Q: The target is a methylated-DNA--[protein]-cysteine S-methyltransferase from Endozoicomonadaceae: MVDPKRVWYILSQIPEGKVITYGKLAEMADAPKAARTVGNILKQLPAGTELPWHRVVNHKGKISVSKNTPRHQEQKMRLENEGVILATEKIDLKIYCWNGK

The starting binder is a nanobody, numbered sequentially rather than by an antibody scheme: QVQLVESGGGVVQPGRSLRLSCAASGFTFIFYRTGWYRQAPGKQRELVASIRAFEDITNYADSVKGRFTISRDNSKNTMYLQMNSLKPEDTAVYYCAKIGILFTGGLKNYWGQGTQVTVSS

Co-folded model of the target and the binder:
Amino acid sequence: MVDPKRVWYILSQIPEGKVITYGKLAEMADAPKAARTVGNILKQLPAGTELPWHRVVNHKGKISVSKNTPRHQEQKMRLENEGVILATEKIDLKIYCWNGK
Amino acid sequence: QVQLVESGGGVVQPGRSLRLSCAASGFTFIFYRTGWYRQAPGKQRELVASIRAFEDITNYADSVKGRFTISRDNSKNTMYLQMNSLKPEDTAVYYCAKIGILFTGGLKNYWGQGTQVTVSS
Repeated sequence: MVDPKRVWYILSQIPEGKVITYGKLAEMADAPKAARTVGNILKQLPAGTELPWHRVVNHKGKISVSKNTPRHQEQKMRLENEGVILATEKIDLKIYCWNGK
Repeated sequence: QVQLVESGGGVVQPGRSLRLSCAASGFTFIFYRTGWYRQAPGKQRELVASIRAFEDITNYADSVKGRFTISRDNSKNTMYLQMNSLKPEDTAVYYCAKIGILFTGGLKNYWGQGTQVTVSS
């Protein structure tokens, strides 16, 4: 079972200009096989929250939600405003992935 | 309904201290950064201090660094501002704020009614 409070805490620590994958976030929350559950926790966050759900991407470095949605566009804009480059809708995880420090 | 209720303002002499409190309700406190803003007569409202929901990160205006301390108690949905070494230029209405993030990454605030702080000899 994934504790949402652990997910929220870890989420709050991701620095501006860095990203993390759903799988890595699940690992850090002591639930390494629960990336899907972590994704559902992030979807429940309210509009306007300071919690940086936009800094979480899939294992391919892409925004997980469909391009045709306002949420996709919001996430892309917030990442770009932080200096994260999305080349052909893909983030280079070697450059931008947060290492936990 | 979002509600923010400030208290602790008053009239004090220079060099004295005040502690402001902000009681928050109508939203999930831990999802939002909160802060104190102030507005002196004829001036624009300015950020004094802000604090993230997970209290490790604070931010202060240069004019108050070292004198003011922001804190929050998430179990009581309450935020505080300890104001030491008060100066006449600190005279203002102080507003508690719920700080929200706009789609563009900018800020959108919800405000309390404000509490007057007056520093005069």

Where do they meet?

A: All structures and effects here come from prediction, with no binding measured. The site includes a target helix carrying W8, Y9 and S12, a loop from L45 to L51, and a helical patch around E74. The binder's F31 and Y32 lie against the loop, its I101 makes a backbone hydrogen bond with target G48, and its R33 and R52 form salt bridges with target E50.

Q: How does the binder mutation F54M, in CDR2, alter the interaction?

A: The predicted interaction is diminished. The phenylalanine rests against target W8, Y9, S12 and L51, while the methionine candidate cannot be placed reliably, which leaves the cause unclear. The starting design remains the parent sequence, on which the next candidate is built.

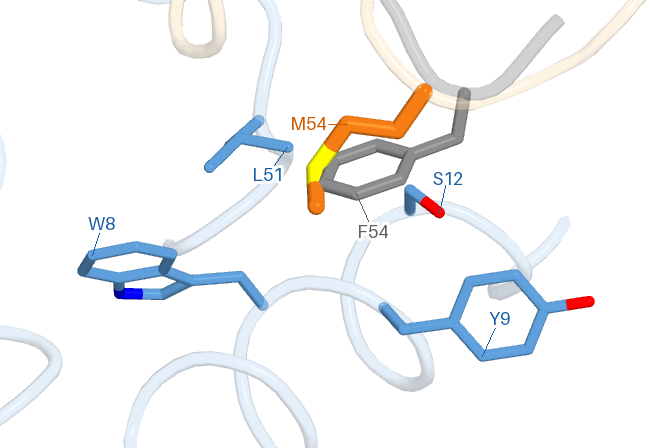
F54M beside target W8, Y9, S12 and L51, with the old side chain gray, the new one orange and target residues blue. Dashes in these pictures mark polar contacts in a single prediction; the description keeps to bonds found in a majority of the models.

Q: Is D56E, also in CDR2, a gain, a loss or neutral for binding?

A: A predicted loss, so D56 stays. The aspartate has no consistent target partner, and the longer glutamate leaves the pose uncertain. The contacts do not explain this result.

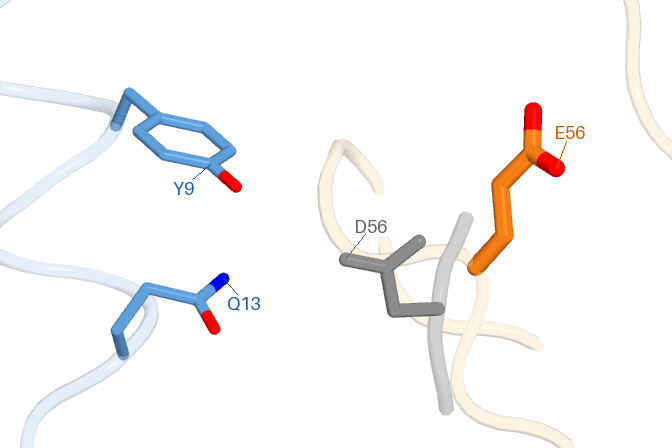
D56E laid onto the earlier design's pose, near target Y9 and Q13.

Q: Would you rate neighbouring E55L positive, negative or null for affinity?

A: Positive, in the prediction. The glutamate has no stable contact, whereas leucine settles against target S12. Elsewhere, binder T104 meets target E74, and binder F54 loses target L51. An uncharged side chain probably lies more comfortably against this helix. E55L joins the parent sequence.

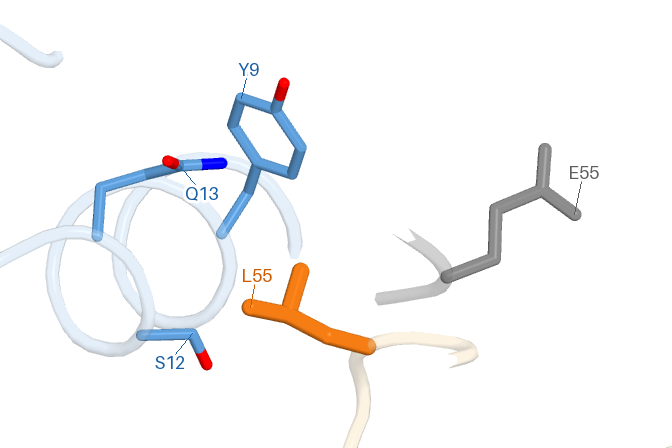
E55L beside target Y9, S12 and Q13.

Q: If we introduce Y32F in CDR1 with F103V in CDR3, should the binder improve?

A: No, expect a decline. F32 still touches target P46, G48 and T49, but lacks the hydroxyl that hydrogen bonds to the A47 backbone. V103 loses the phenylalanine's contact with target N81, and binder T104 leaves target E74. Either mutation could be responsible, and neither is kept.

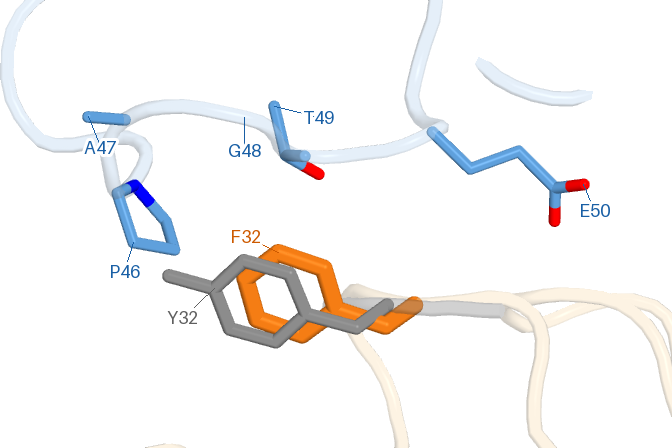
Y32F beside target P46, A47, G48, T49 and E50.

Q: What does F54M do to binding with L55 in place?

A: It enhances predicted binding and is carried forward. In this parent sequence F54 reaches target W8 and Y9, and methionine adds S12. Binder F103 also shifts from target N81 to E74, which binder T104 releases. The same mutation does worse beside E55, so the neighbour matters, perhaps because leucine seats CDR2 in a way that suits a flexible side chain.

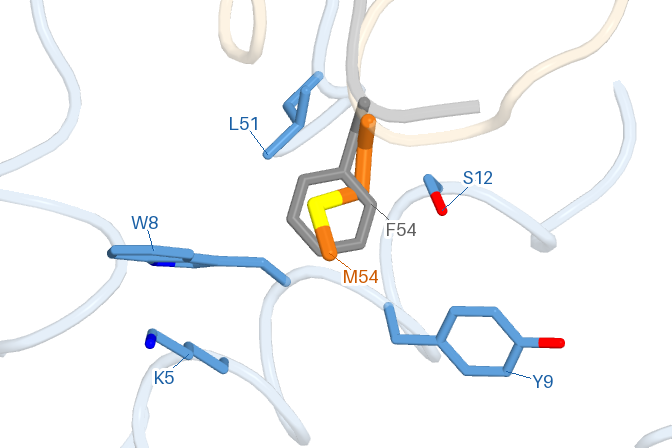
F54M among target K5, W8, Y9, S12 and L51.

Q: How does I30Y, in CDR1, alter the interaction?

A: The modelled interaction is diminished, so I30 stays. Both side chains lean on target W8, and binder M54 even gains target L51. The contacts give no clear reason for the decline.

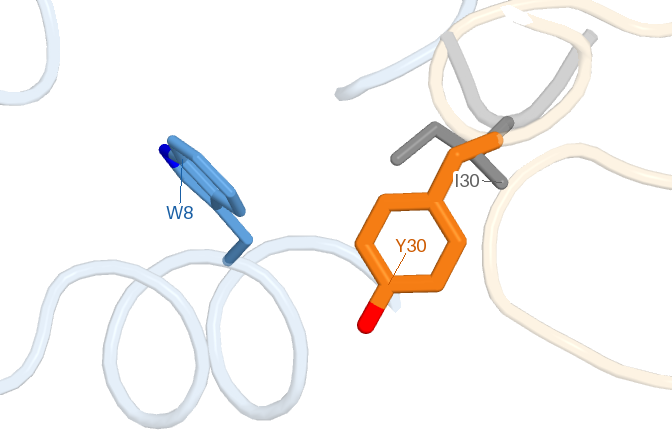
I30Y beside target W8.

Q: Is R52K, in CDR2, a gain, a loss or neutral?

A: Neutral, as computed. Arginine forms a salt bridge with target E50, while lysine only grazes S12 and E50. That bridge may be dispensable while a positive charge remains nearby. The parent sequence keeps R52.

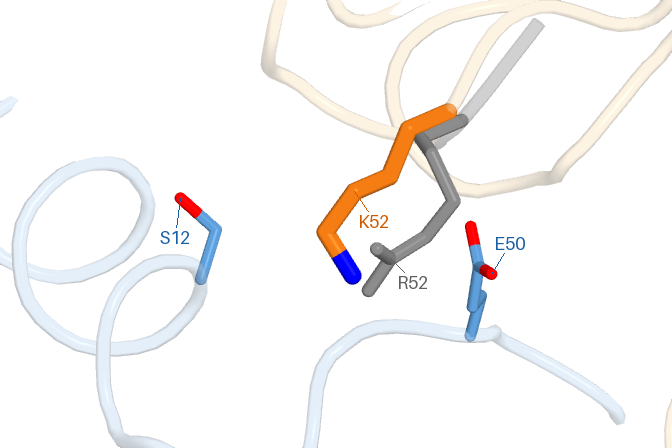
R52K beside target S12 and E50.

Q: How would you rate L102F, in CDR3, for affinity?

A: Null, going by the prediction. Leucine has no regular partner, and phenylalanine reaches target N81. Binder F103 meanwhile trades target E74 for N81, so the contacts rearrange without evident benefit. L102 stays.

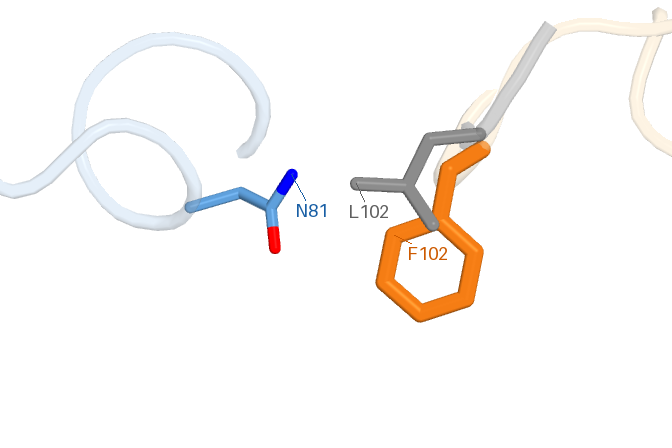
L102F beside target N81.

Q: Should we expect improvement from A53H in CDR2 together with F103V?

A: No, a decline is expected. Histidine touches target S12, E50 and L51 but loses alanine's backbone hydrogen bond to E50. Where F103 lies against target E74, M77 and R78, valine retains only R78. Binder L55 gains target Q13, while binder Y32 and M54 lose target P46 and S12, respectively. The two mutations' effects cannot be separated, and both are dropped.

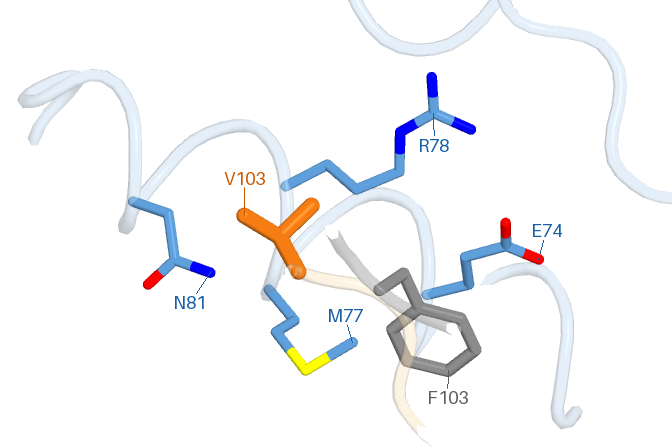
F103V beside target E74, M77, R78 and N81.

Q: What does Y32L do to binding?

A: It severely impairs predicted binding. Tyrosine spreads across target P46, G48 and T49 and hydrogen bonds to the A47 backbone, but with leucine no dependable pose emerges. A flat ring with a polar tip seems to suit this loop, and leucine offers neither feature. Y32 stays.

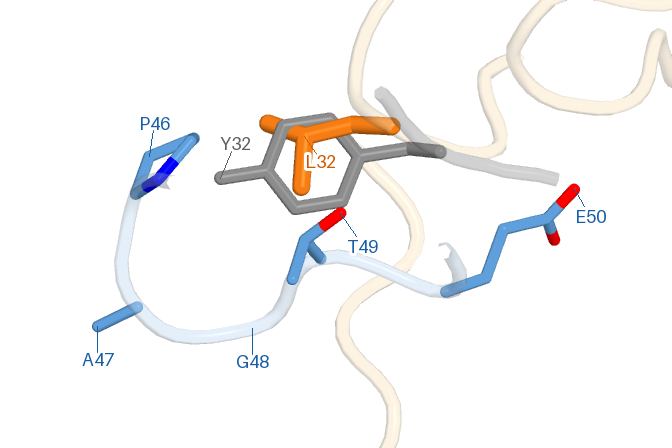
Y32L beside target P46, A47, G48, T49 and E50.

Q: How does F103P alter the interaction?

A: The computed interaction is enhanced. Proline keeps the contact with target E74 and gives up M77 and R78, so added contact is not the explanation. Its ring restricts the backbone and may hold CDR3 in a useful shape, something valine would do less well. F103P enters the parent sequence.

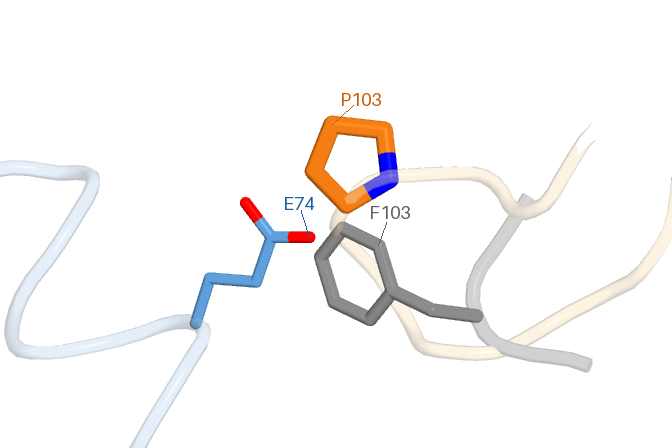
F103P near target E74, with the old binder laid onto the new pose.

Q: Is T104H, next along CDR3, a gain, a loss or neutral?

A: It is predicted to be neutral. Threonine skims target M77 and N81, and histidine sits more fully against M77. This position may be too peripheral for that to matter, and T104 stays.

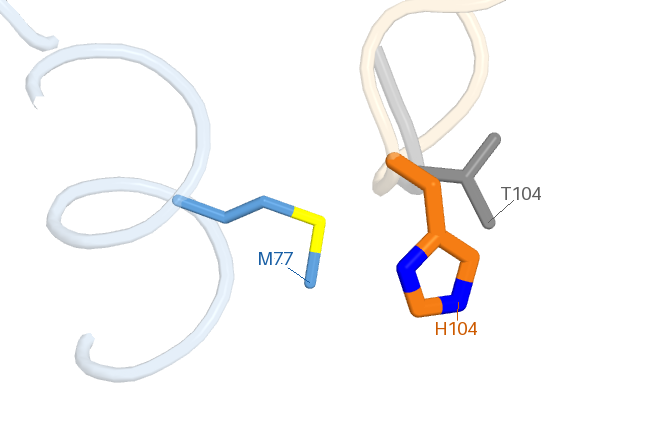
T104H beside target M77.

Q: Is A53Y positive, negative or null for affinity?

A: Strongly negative, as modelled. Like histidine, tyrosine contacts target S12, E50 and L51 but forfeits the backbone hydrogen bond to E50. A bulky ring probably pushes the binder's backbone out of bonding position. A53 is retained.

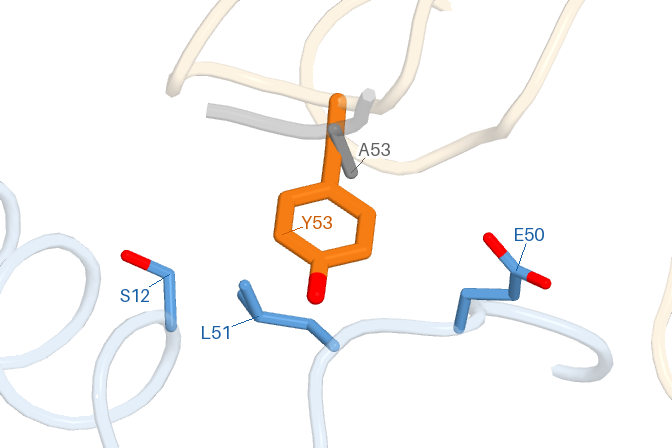
A53Y beside target S12, E50 and L51.

Q: If we introduce G100S and N109Y, both in CDR3, should the binder improve?

A: Yes, improvement is expected, and both pass into the parent sequence. Position 100 only brushes target G48 before and after, and position 109 makes no lasting contact either way. The contacts do not account for the gain, and neither mutation can be credited alone.

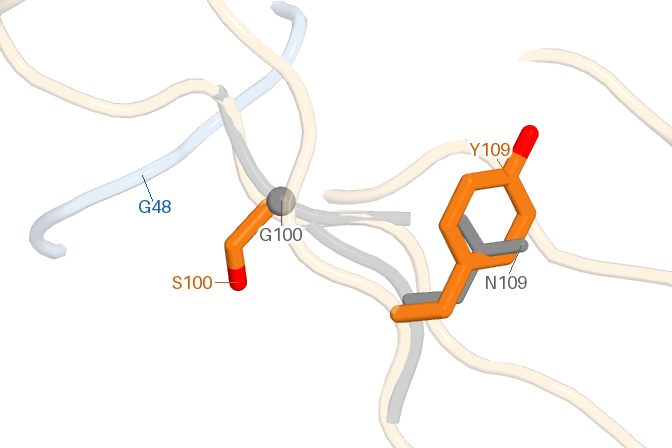
G100S and N109Y, shown with target G48.

Q: What does R52E combined with P103E do to binding?

A: It greatly impairs modelled binding, and neither is kept. R52 pairs with target E50 and P103 touches target E74, whereas this candidate has no trustworthy placement. Each new glutamate would face another negative charge, so repulsion is plausible at either position.

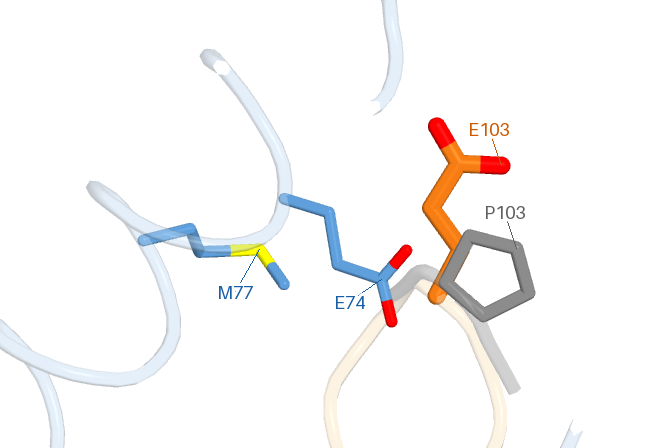
P103E laid onto the earlier design's pose, near target E74 and M77.

Q: How does I99Q, in CDR3, alter the interaction?

A: It leaves the predicted interaction essentially unaltered. Both side chains make only glancing contact with target G48, and binder I101 loses its contact with target E50 at no apparent cost. I99 stays.

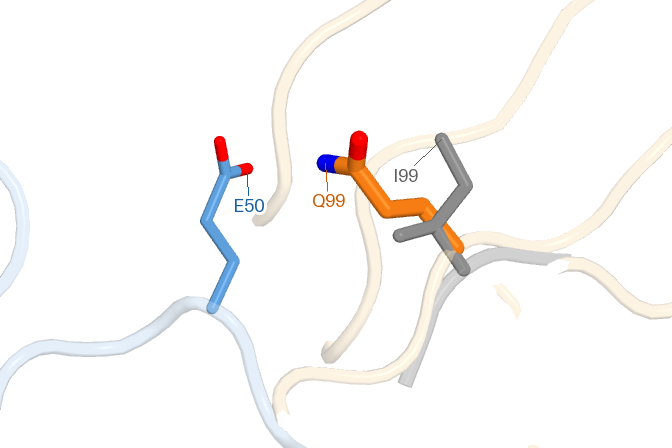
I99Q, shown with target E50.

Q: Is R33S in CDR1 with S100M in CDR3 a gain, a loss or neutral?

A: A computed loss, so the parent sequence stands. S33 preserves the backbone hydrogen bond to target E50 but loses arginine's salt bridge and close packing there. M100 sits more closely against target G48 than serine does. The lost charge pair is a plausible cause, though no candidate isolates it.

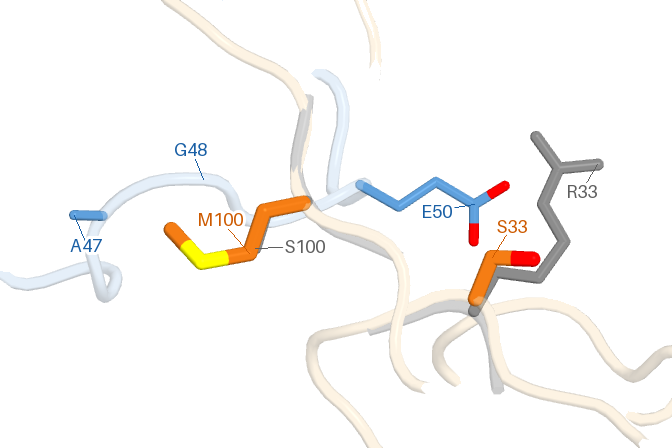
R33S and S100M beside target A47, G48 and E50.

Q: Which candidate comes out best overall?

A: The one carrying F54M, E55L, G100S, F103P and N109Y, which is predicted to be far better than the start and has a confidently modelled interface: QVQLVESGGGVVQPGRSLRLSCAASGFTFIFYRTGWYRQAPGKQRELVASIRAMLDITNYADSVKGRFTISRDNSKNTMYLQMNSLKPEDTAVYYCAKISILPTGGLKYYWGQGTQVTVSS

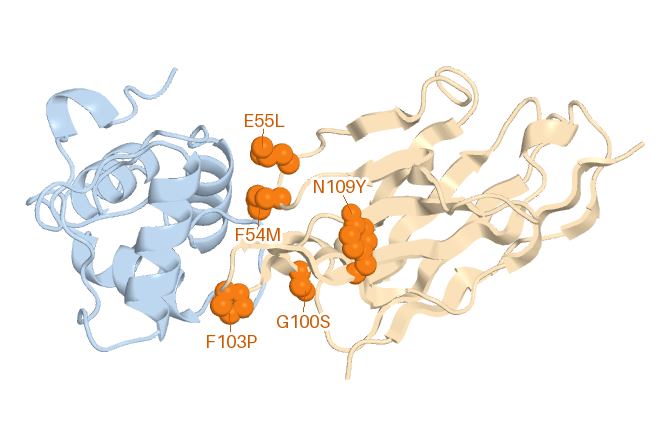
The whole final complex, with the target pale blue, the binder pale orange and side chains that differ from the start as orange spheres.

Q: What does this target want from a binder?

A: The predictions favor a close fit to the target's L45 to L51 loop. Binder F31 spans that loop and target W8, Y32 supplies a ring and a hydroxyl, and the backbones of binder F31, R33, A53 and I101 provide hydrogen bonds. Around target E50, they favor arginine at binder position 33, arginine or lysine at 52, and a small residue at 53. Along the target helix from W8 to Q13, they favor leucine at 55 and, with it present, methionine at 54. In CDR3, they favor proline at 103, against target E74, and S100 with Y109 as a pair.

They disfavor rings at binder position 53, replacing Y32, and placing glutamates opposite target E50 and E74 together. An extra contact alone is a poor reason to enlarge a side chain, especially if it costs a backbone hydrogen bond.